How single residue changes play out for a nanobody on a YgjP-like metallopeptidase domain

The target is a YgjP-like metallopeptidase domain-containing protein, and the binder is a nanobody. Each candidate below was built on the current lead, meaning the best design up to that point. Structures and outcomes alike were computed, not measured, so read every binding effect as a prediction.

Target sequence: MKKSATPDWEPLEETVPFDLFKAEVQAWAQRLEVTPHEIHLRPMKRKWASCSSRGRLTFDTELLRQPAEFRREVIVHELLHLKVPNHGPLFKALLRAYLASDS
Starting nanobody: QVQLVESGGGSVQAGGSLRLSCAASGNFDILKTMGWFRQAPGKEREGVAALYTISGNTYYADSVKGRFTVSLDNAKNTVYLQMNSLKPEDTALYYCAAGTDLLKLAQLREEDYEYWGQGTQVTVSA

The predicted pose of the binder on its target:
């Protein structure tokens, strides 16, 4: 059965269909004015997502079982790599701004 | 380059409290995940608690949940571990650790963390 691997909040134990997840990613991409080259879902061992230099976004399959607020954080985080490739002050400022807004 | 320095360890009686600090110096901006690990004598190092540096989301090992609180002071680039209701089994060398990715916090796997402090001793007497 499933391990207690979820973040320390009140998670929803339901799985979001990939098509809905992909639509969520595309909606955020539009808001951030970025265009991911590819969006993939596959098991990832150590982290929730990655972004290649060519704009391929890969998300861990278990992300579909996480609360919407956490999915949003991960999605916006990875999409921002298409705008700002490093986790410096600009990246952090933009991430906080987008997560604080209803955009 | 990031350097982590723990402080705040010491000896307390069971039921007591301690607050550990982990001051991060150097390029703090590359760190996304920070946490605490501990190693009791003769045991493998185990994860205690972790957080994301931007969102503040946290995770706790079952053995410390409800007793320990991890937090971050961004102005001081310092992560804290508030340890309440301490038990003799909490006796260990406590390490601060950090990584540059959004790690899966619930795994608390030491091999996923890239930067480590040298540790601070916590001793809890019965």
């Amino acid at each position: 059965m499933k391990k207690s691997a979820t973040p320390d909040w009140e998670p929803l134990e339901e799985t979001v269909p990939f098509d809905l997840f992909k639509a969520e990613v595309q909606a955020w991409a539009q808001r951030l004015e970025v265009t991911p080259h590819e969006i993939h879902l596959r098991p990832m061992k150590r982290k929730w997502a990655s972004c290649s230099s060519r704009g391929r976004l890969t998300f861990d399959t278990e992300l579909l079982r996480q609360p919407a607020e956490f999915r949003r954080e991960v999605i916006v985080h990875e999409l921002l790599h298409l705008k700002v490739p490093n986790h410096g002050p600009l990246f952090k400022a933009l991430l906080r701004a987008y997560l604080a807004s209803d955009s | 380059q990031v350097q982590l320095v723990e402080s705040g360890g010491g000896s307390v009686q069971a039921g007591g409290s301690l607050r550990l600090s982990c001051a991060a110096s150097g390029n703090f901006d590359i760190l996304k995940t920070m946490g605490w690990f501990r190693q009791a004598p003769g045991k493998e190092r185990e994860g205690v608690a972790a957080l994301y540096t931007i969102s503040g989301n946290t995770y706790y090992a079952d053995s410390v949940k409800g007793r320990f609180t991890v937090s971050l002071d961004n102005a001081k680039n310092t992560v804290y571990l508030q340890m309440n209701s301490l038990k003799p089994e909490d006796t260990a060398l406590y390490y601060c650790a950090a990584g540059t990715d959004l790690l899966k916090l619930a795994q608390l796997r030491e091999e996923d963390y890239e930067y480590w402090g040298q540790g601070t001793q916590v001793t809890v007497s019965a």

Numbering is sequential along each chain. In the starting model, CDR3 ran beside the target's basic loop: binder Leu102 and Lys104 paired backbone to backbone with target Trp48 and Arg46, binder Asp101 and Asp112 formed salt bridges with target Lys47 and Arg46, and binder Lys104 reached target Asp60. CDR2 lay over target helices, with Tyr52 on Phe70, Ile54 on Lys92 and Leu95, and Ser55 and Asn57 hydrogen-bonded to Glu73. In CDR1, Lys32 sat against target His77 and His87.

1. The first candidate made two changes in CDR2: tyrosine 52 to asparagine and serine 55 to alanine. Tyr52 hydrogen-bonded to target Trp48 and covered Phe70, while Ser55 hydrogen-bonded to Glu73. The pair scored below the starting design, which stayed the current lead. The model gave no reliable placement for the new residues. Losing an aromatic ring and a polar hydroxyl probably weakened this patch, but the two effects can't be separated.

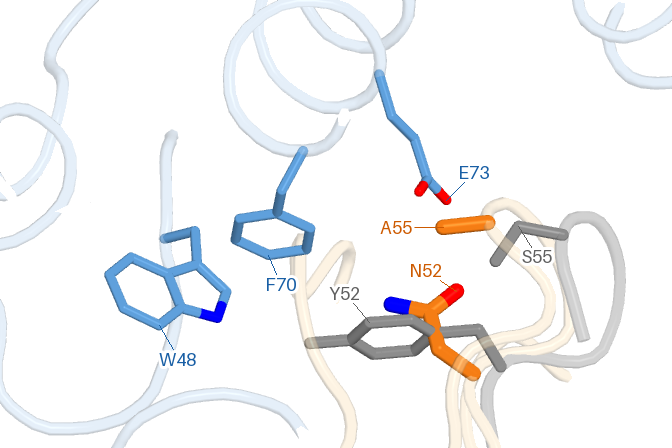
Tyrosine 52 to asparagine and serine 55 to alanine, laid onto the earlier pose, with old side chains gray, new ones orange and target Trp48, Phe70 and Glu73 blue. Each close-up shows one of several predicted models, with close polar atoms joined by dashes; a bond that most other predictions lack is treated as absent in the text.

2. Next came tyrosine 59 to serine in CDR2 and lysine 104 to glutamine in CDR3. Tyr59 only grazed target Ser4 and Thr6. Lys104 did far more: it formed a salt bridge with Asp60, hydrogen-bonded to the backbone of Met44, paired with Arg46 and lay along Lys47 and Trp48. Predicted binding was weaker, and the lead was kept. The new contacts could not be placed reliably. Glutamine has no charge to offer Asp60, which may be part of the loss.

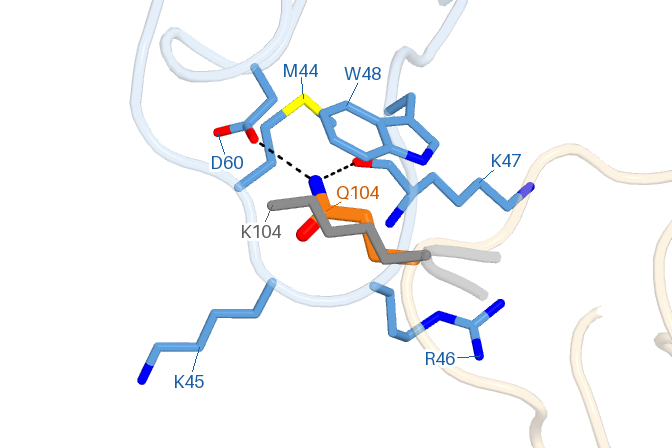
Lysine 104 to glutamine, near target Met44, Arg46, Lys47, Trp48 and Asp60.

3. This candidate combined leucine 31 to isoleucine in CDR1 with asparagine 57 to arginine in CDR2. Leu31 had no steady contact with the target; Asn57 touched Trp9 and hydrogen-bonded to Glu73. The pair was predicted to stabilize the complex by a large margin and became the current lead. Arg57 kept Trp9, added Phe70 and formed a salt bridge with Glu73. Opposite charge is a plausible reason, though the isoleucine was never tested apart from it.

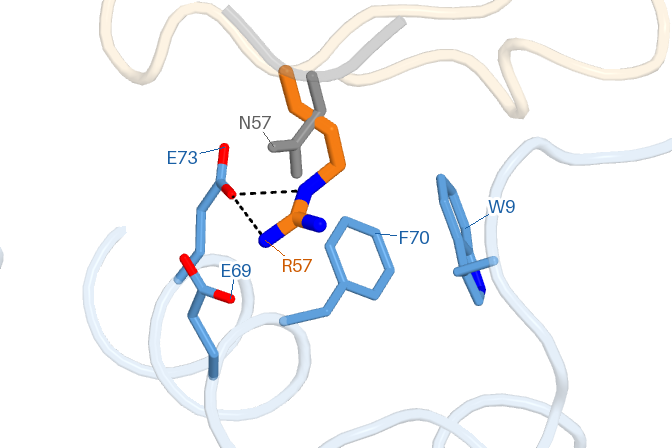
Asparagine 57 to arginine, near target Trp9, Glu69, Phe70 and Glu73.

4. A single change followed in CDR1, lysine 32 to aspartate. In the current lead, Lys32 lay against target His77 and His87 and hydrogen-bonded to His81 and His87. The aspartate scored above it and was carried forward. Asp32 hydrogen-bonded to His77 and His87. Elsewhere, binder Tyr52 and Thr58 picked up Trp9, while Arg57 lost its salt bridge with Glu73. An acid probably suits this histidine cluster better than a second base, since histidines can carry positive charge.

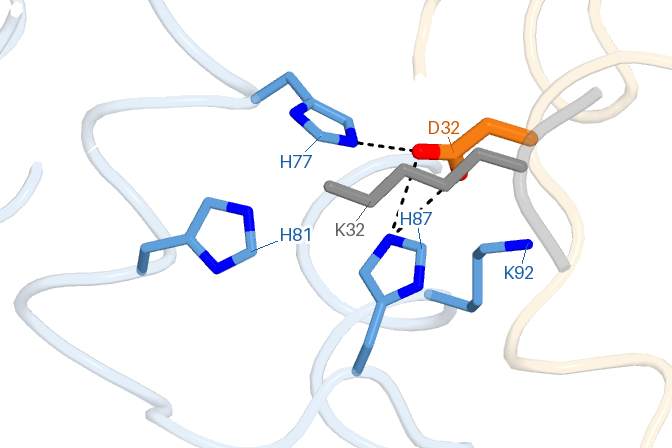
Lysine 32 to aspartate, near target His77, His81, His87 and Lys92.

5. Here isoleucine 30 became serine in CDR1 and glutamine 107 became arginine in CDR3. Both old residues made only glancing contact, Ile30 with target His87 and Gln107 with Lys45. The candidate was expected to hurt binding badly, and the lead stood. The whole pose shifted: Asp29 came away from Gly88, Asp32 no longer rested on His77, and Tyr52 left Trp9. Ser30 and Arg107 themselves still touched little, so the contacts don't show which change was responsible.

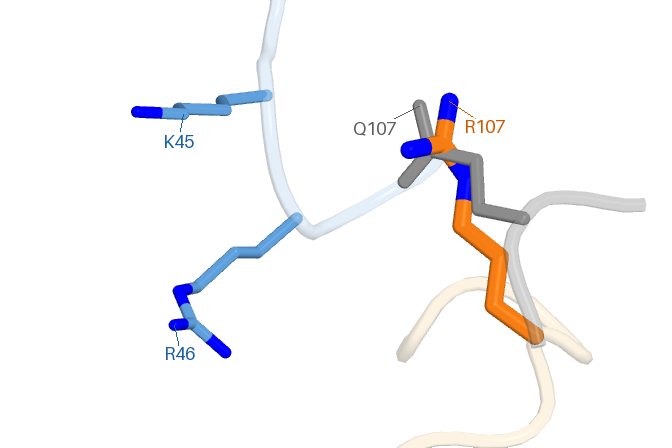
Glutamine 107 to arginine, near target Lys45 and Arg46.

6. Threonine 53 to tyrosine in CDR2 was paired with lysine 104 to arginine in CDR3. Thr53 brushed target Lys92 and Arg96; Lys104 held its salt bridge with Asp60 and its place along the basic loop. The result was predicted to destabilize the complex, so neither change was kept. Tyr53 did cover Lys92, and Arg104 retained the Asp60 salt bridge while also touching Glu62. Binder Tyr52 and Thr58 lost Trp9, however. Arginine's greater bulk may fit less well, but the pairing leaves that open.

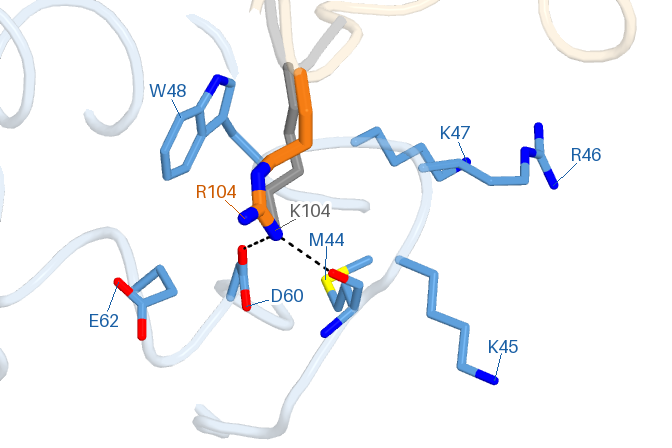
Lysine 104 to arginine, near target Met44, Arg46, Lys47, Trp48, Asp60 and Glu62.

7. Two CDR3 changes came together: aspartate 101 to lysine and lysine 104 to arginine. Asp101 formed salt bridges with target Arg46 and Lys47, and Lys104 had the contacts already described. Predicted binding was much weaker, and the lead was unchanged. Arg104 reproduced the old lysine's contacts, but Lys101 barely reached Lys47 and both salt bridges were gone. Putting a positive charge beside two others is a likely contributor.

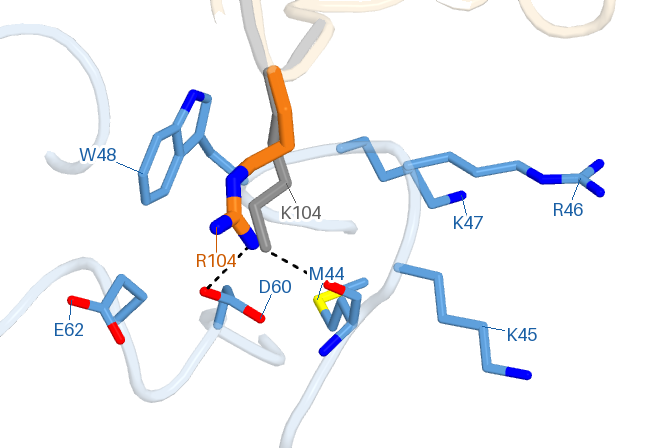
Lysine 104 to arginine, near target Met44, Arg46, Lys47, Trp48, Asp60 and Glu62.

8. This candidate changed aspartate 32 to serine and arginine 57 to lysine. Asp32 hydrogen-bonded to target His77 and His87; Arg57 lay on Trp9 and Phe70. It scored far below the current lead and was dropped. Ser32 only skimmed His77, and Lys57 kept Phe70 but not Trp9, which Tyr52 and Thr58 also lost. Removing the acid facing the histidines probably mattered, though the share due to Lys57 is unknown.

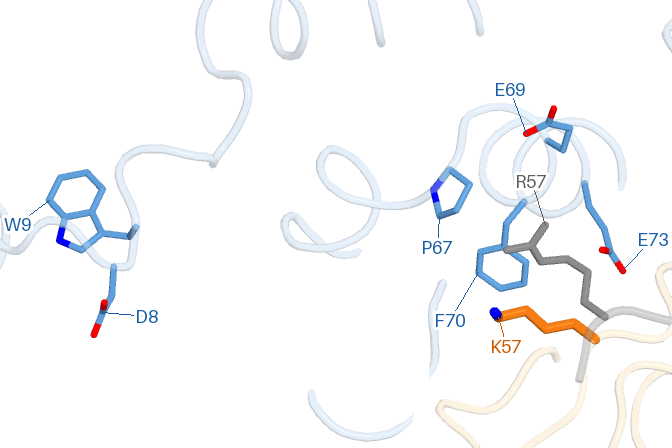
Arginine 57 to lysine, near target Trp9, Glu69, Phe70 and Glu73.

9. Three changes arrived at once: aspartate 29 to tyrosine, isoleucine 30 to serine and isoleucine 54 to valine. Asp29 lay on target Gly88 and Pro89, with a backbone hydrogen bond to Lys92. Ile30 grazed His87, and Ile54 covered Lys92, Leu95 and Arg96. The set was expected to help, and all three changes went into the new lead. Tyr29 kept the old contacts and added Lys92, Ser30's backbone bonded to His87, and Val54 covered the same residues as before. Arg57 regained its salt bridge with Glu73. A broad aromatic ring plausibly suits the Gly88-Pro89 surface, but the credit belongs to the set.

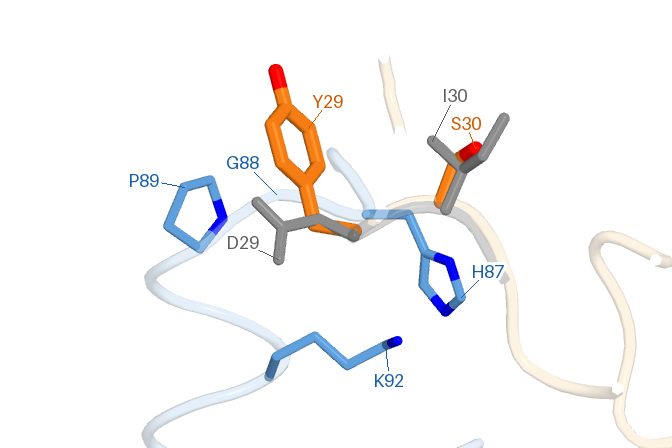
Aspartate 29 to tyrosine and isoleucine 30 to serine, near target His87, Gly88, Pro89 and Lys92.

10. Arginine 57 to tyrosine was tried with lysine 104 to proline. Arg57 now had salt bridges with target Glu69 and Glu73, and Lys104 had its salt bridge with Asp60 plus the backbone pairing with Arg46. The candidate was predicted to destabilize the complex severely, and the lead held. Tyr57 lay on Trp9, Glu69 and Phe70, but without charge; Pro104 touched only Trp48. The loss of salt bridges at both positions fits the drop, without dividing the blame.

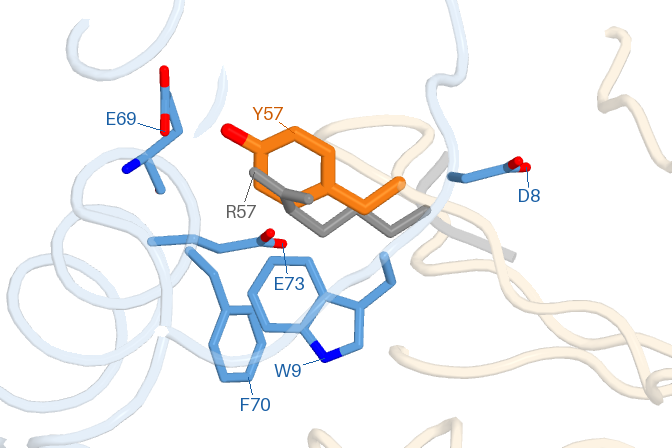
Arginine 57 to tyrosine, near target Trp9, Glu69, Phe70 and Glu73.

11. Another triple changed tyrosine 29 to glutamine, serine 30 to threonine and leucine 102 to valine. Tyr29 covered target Gly88, Pro89 and Lys92, Ser30's backbone bonded to His87, and Leu102 rested on Val74 and His77 while pairing with Trp48. Predicted binding fell a long way, and none of the changes was adopted. The pose shifted. Gln29 and Thr30 made only passing contacts, and Val102 kept the Trp48 pairing and His77 but not Val74. Swapping an aromatic for a polar chain may have loosened CDR1, though three changes blur the cause.

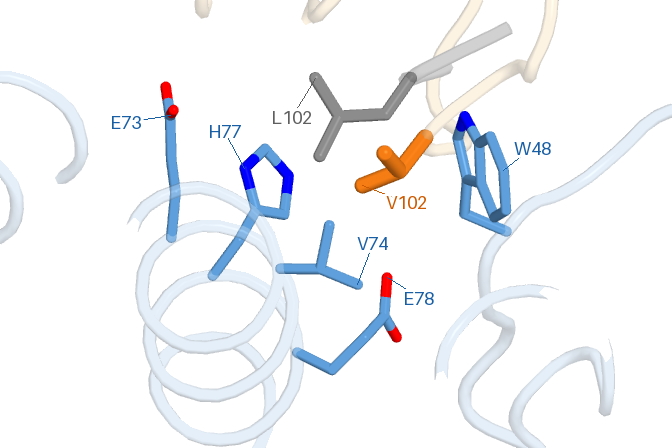
Leucine 102 to valine, near target Trp48, Val74 and His77.

12. In CDR3, aspartate 101 went to glutamate and leucine 105 to isoleucine. Asp101 formed salt bridges with target Arg46 and Lys47; Leu105 lay on Trp9. The candidate scored level with the current lead, which was retained. Glu101 kept the Lys47 salt bridge but not the one with Arg46, and Ile105 still covered Trp9. Both swaps preserved charge or greasiness, which probably explains the small effect.

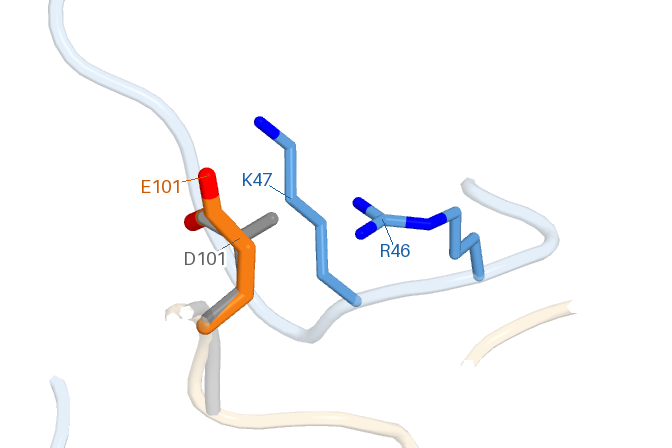
Aspartate 101 to glutamate, near target Arg46 and Lys47.

13. Glycine 99 to alanine, aspartate 101 to glutamate and glutamate 110 to proline were combined. Gly99 and Glu110 had no steady target contact, while Asp101 held Arg46 and Lys47. Predicted binding was essentially unchanged, and the lead stayed put. Glu101 kept both salt bridges, consistent with its unchanged charge. Nearby, Glu114 gained a salt bridge with Arg46, while Gln107 lost its hydrogen bond to Lys45.

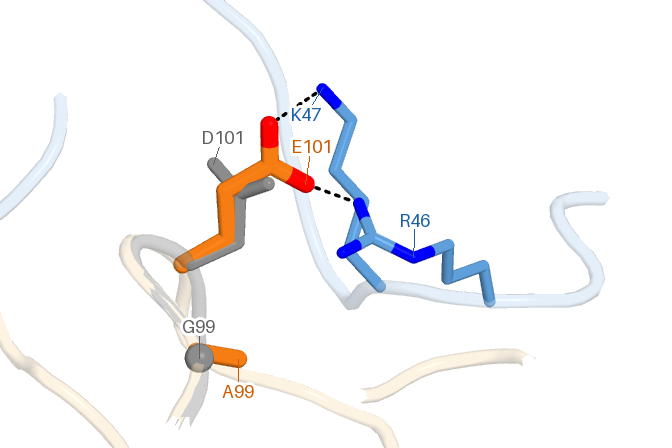
Glycine 99 to alanine and aspartate 101 to glutamate, near target Arg46 and Lys47.

14. Glutamate 114 to aspartate was tested alone. Glu114 had no steady contact with the target in the current lead. No real difference was predicted, and the change was not carried forward. Asp114 touched nothing either, so a neutral result is unsurprising. Arg57 lost its salt bridge with Glu69 in this model, with no visible link to the change.

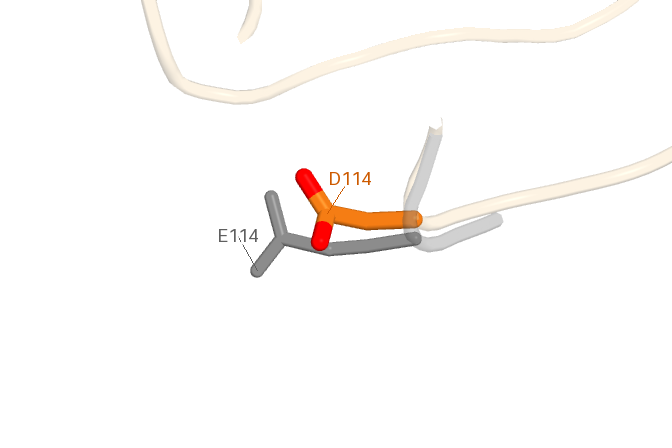
Glutamate 114 to aspartate, with no target residue close enough to be drawn.

15. Glutamine 107 to arginine was also made alone. Gln107 hydrogen-bonded to the backbone of target Lys45. The candidate came out on a par with the lead, which was kept. Arg107 lay against Lys45 instead, an unpromising match of like charges. Arg57 also lost its Glu73 salt bridge and Leu105 lost Trp9, so the contacts don't explain why the score held. Arginine 107 alone does not account for the collapse of candidate 5, at least in this later background.

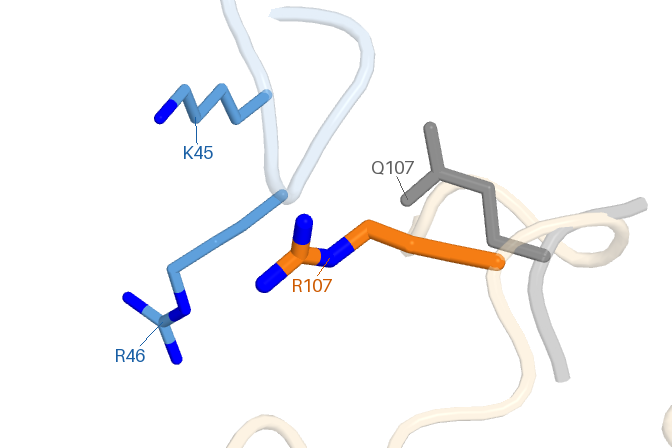
Glutamine 107 to arginine, near target Lys45 and Arg46.

16. Tyrosine 29 to phenylalanine was joined with aspartate 32 to serine. Tyr29 covered target Gly88, Pro89 and Lys92; Asp32 hydrogen-bonded to His77 and His87. Predicted binding was far weaker, and the lead remained. Phe29 covered the same surface, but Ser32 kept only the His77 hydrogen bond and the pose shifted. The lost negative charge beside the histidines is a reasonable suspect.

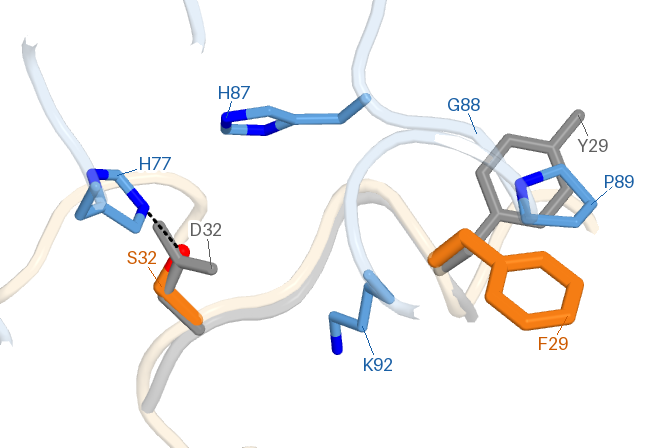
Tyrosine 29 to phenylalanine and aspartate 32 to serine, near target His77, His87, Gly88, Pro89 and Lys92.

17. Tyrosine 29 to phenylalanine was then made by itself, against the same Tyr29 contacts. It scored about the same as the current lead and did not replace it. Phe29 still covered Gly88, Pro89 and Lys92, and its backbone bonded to His87 as well as Lys92. The ring, rather than the hydroxyl, seems to be what counts. This also shifts suspicion for candidate 16 onto serine 32, or onto the combination.

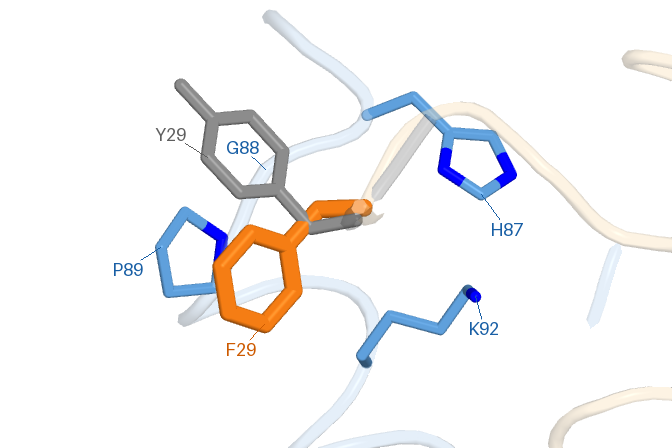
Tyrosine 29 to phenylalanine, near target His87, Gly88, Pro89 and Lys92.

18. The last candidate changed aspartate 32 to asparagine, lysine 104 to asparagine and leucine 105 to serine. Asp32 held target His77 and His87, Lys104 held Asp60 and the basic loop, and Leu105 covered Trp9. It was expected to hurt binding severely, and the lead was not replaced. The new residues had no dependable placement. Two charges and one greasy contact were removed together, which fits the loss but can't rank the three.

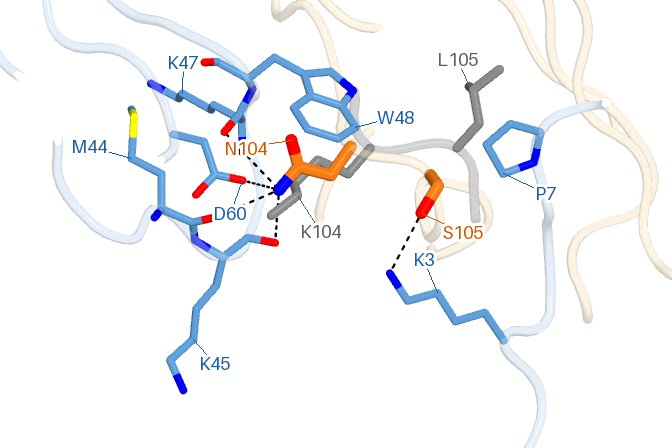
Lysine 104 to asparagine and leucine 105 to serine, near target Met44, Lys47, Trp48 and Asp60.

The overall best was therefore the lead set by candidate 9, predicted to bind far more strongly than the starting design. It carried Tyr29, Ser30, Ile31, Asp32, Val54 and Arg57.

Final nanobody: QVQLVESGGGSVQAGGSLRLSCAASGNFYSIDTMGWFRQAPGKEREGVAALYTVSGRTYYADSVKGRFTVSLDNAKNTVYLQMNSLKPEDTALYYCAAGTDLLKLAQLREEDYEYWGQGTQVTVSA

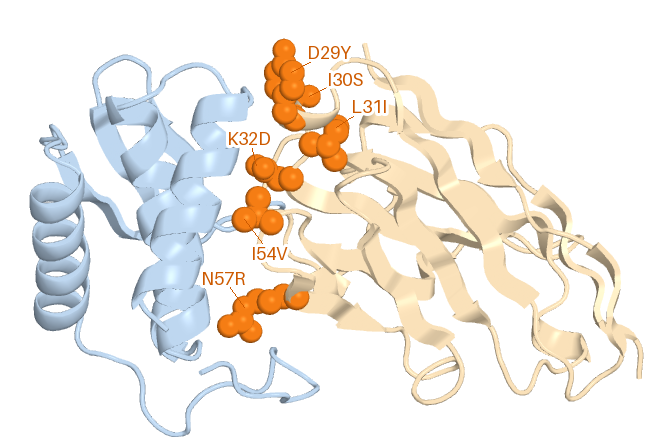
The whole final complex, with the target pale blue, the binder pale orange and the side chains that differ from the start shown as orange spheres.

So what does this target want from a binder? The predictions favor matching its charges. Position 32 faces target His77 and His87 and favors aspartate: it beat lysine on its own, and every candidate that removed it fell far behind, though always with a partner change. Position 57 faces Glu69 and Glu73 and appears to favor arginine, with the caveat that it was never isolated. Position 104 favors lysine, near Asp60; glutamine, arginine, proline and asparagine all appeared in losing candidates, again never alone. Position 101 wants an acid for Arg46 and Lys47. Glutamate was tolerated there, whereas lysine appeared in a much weaker pair.

Around the charges, the predictions favor an aromatic at 29, where tyrosine and phenylalanine were equivalent, and a compact greasy residue at 54, where valine fit within the winning set. Keeping Tyr52 and Ser55 looks prudent, since changing them together hurt. At 105, isoleucine was tolerated alongside glutamate 101, while serine was tested only in a failing triple. Positions 107 and 114 tolerated their single changes. What to avoid, on this evidence, is adding positive charge beside the basic loop at 101, or stripping charge from 32, 57 or 104.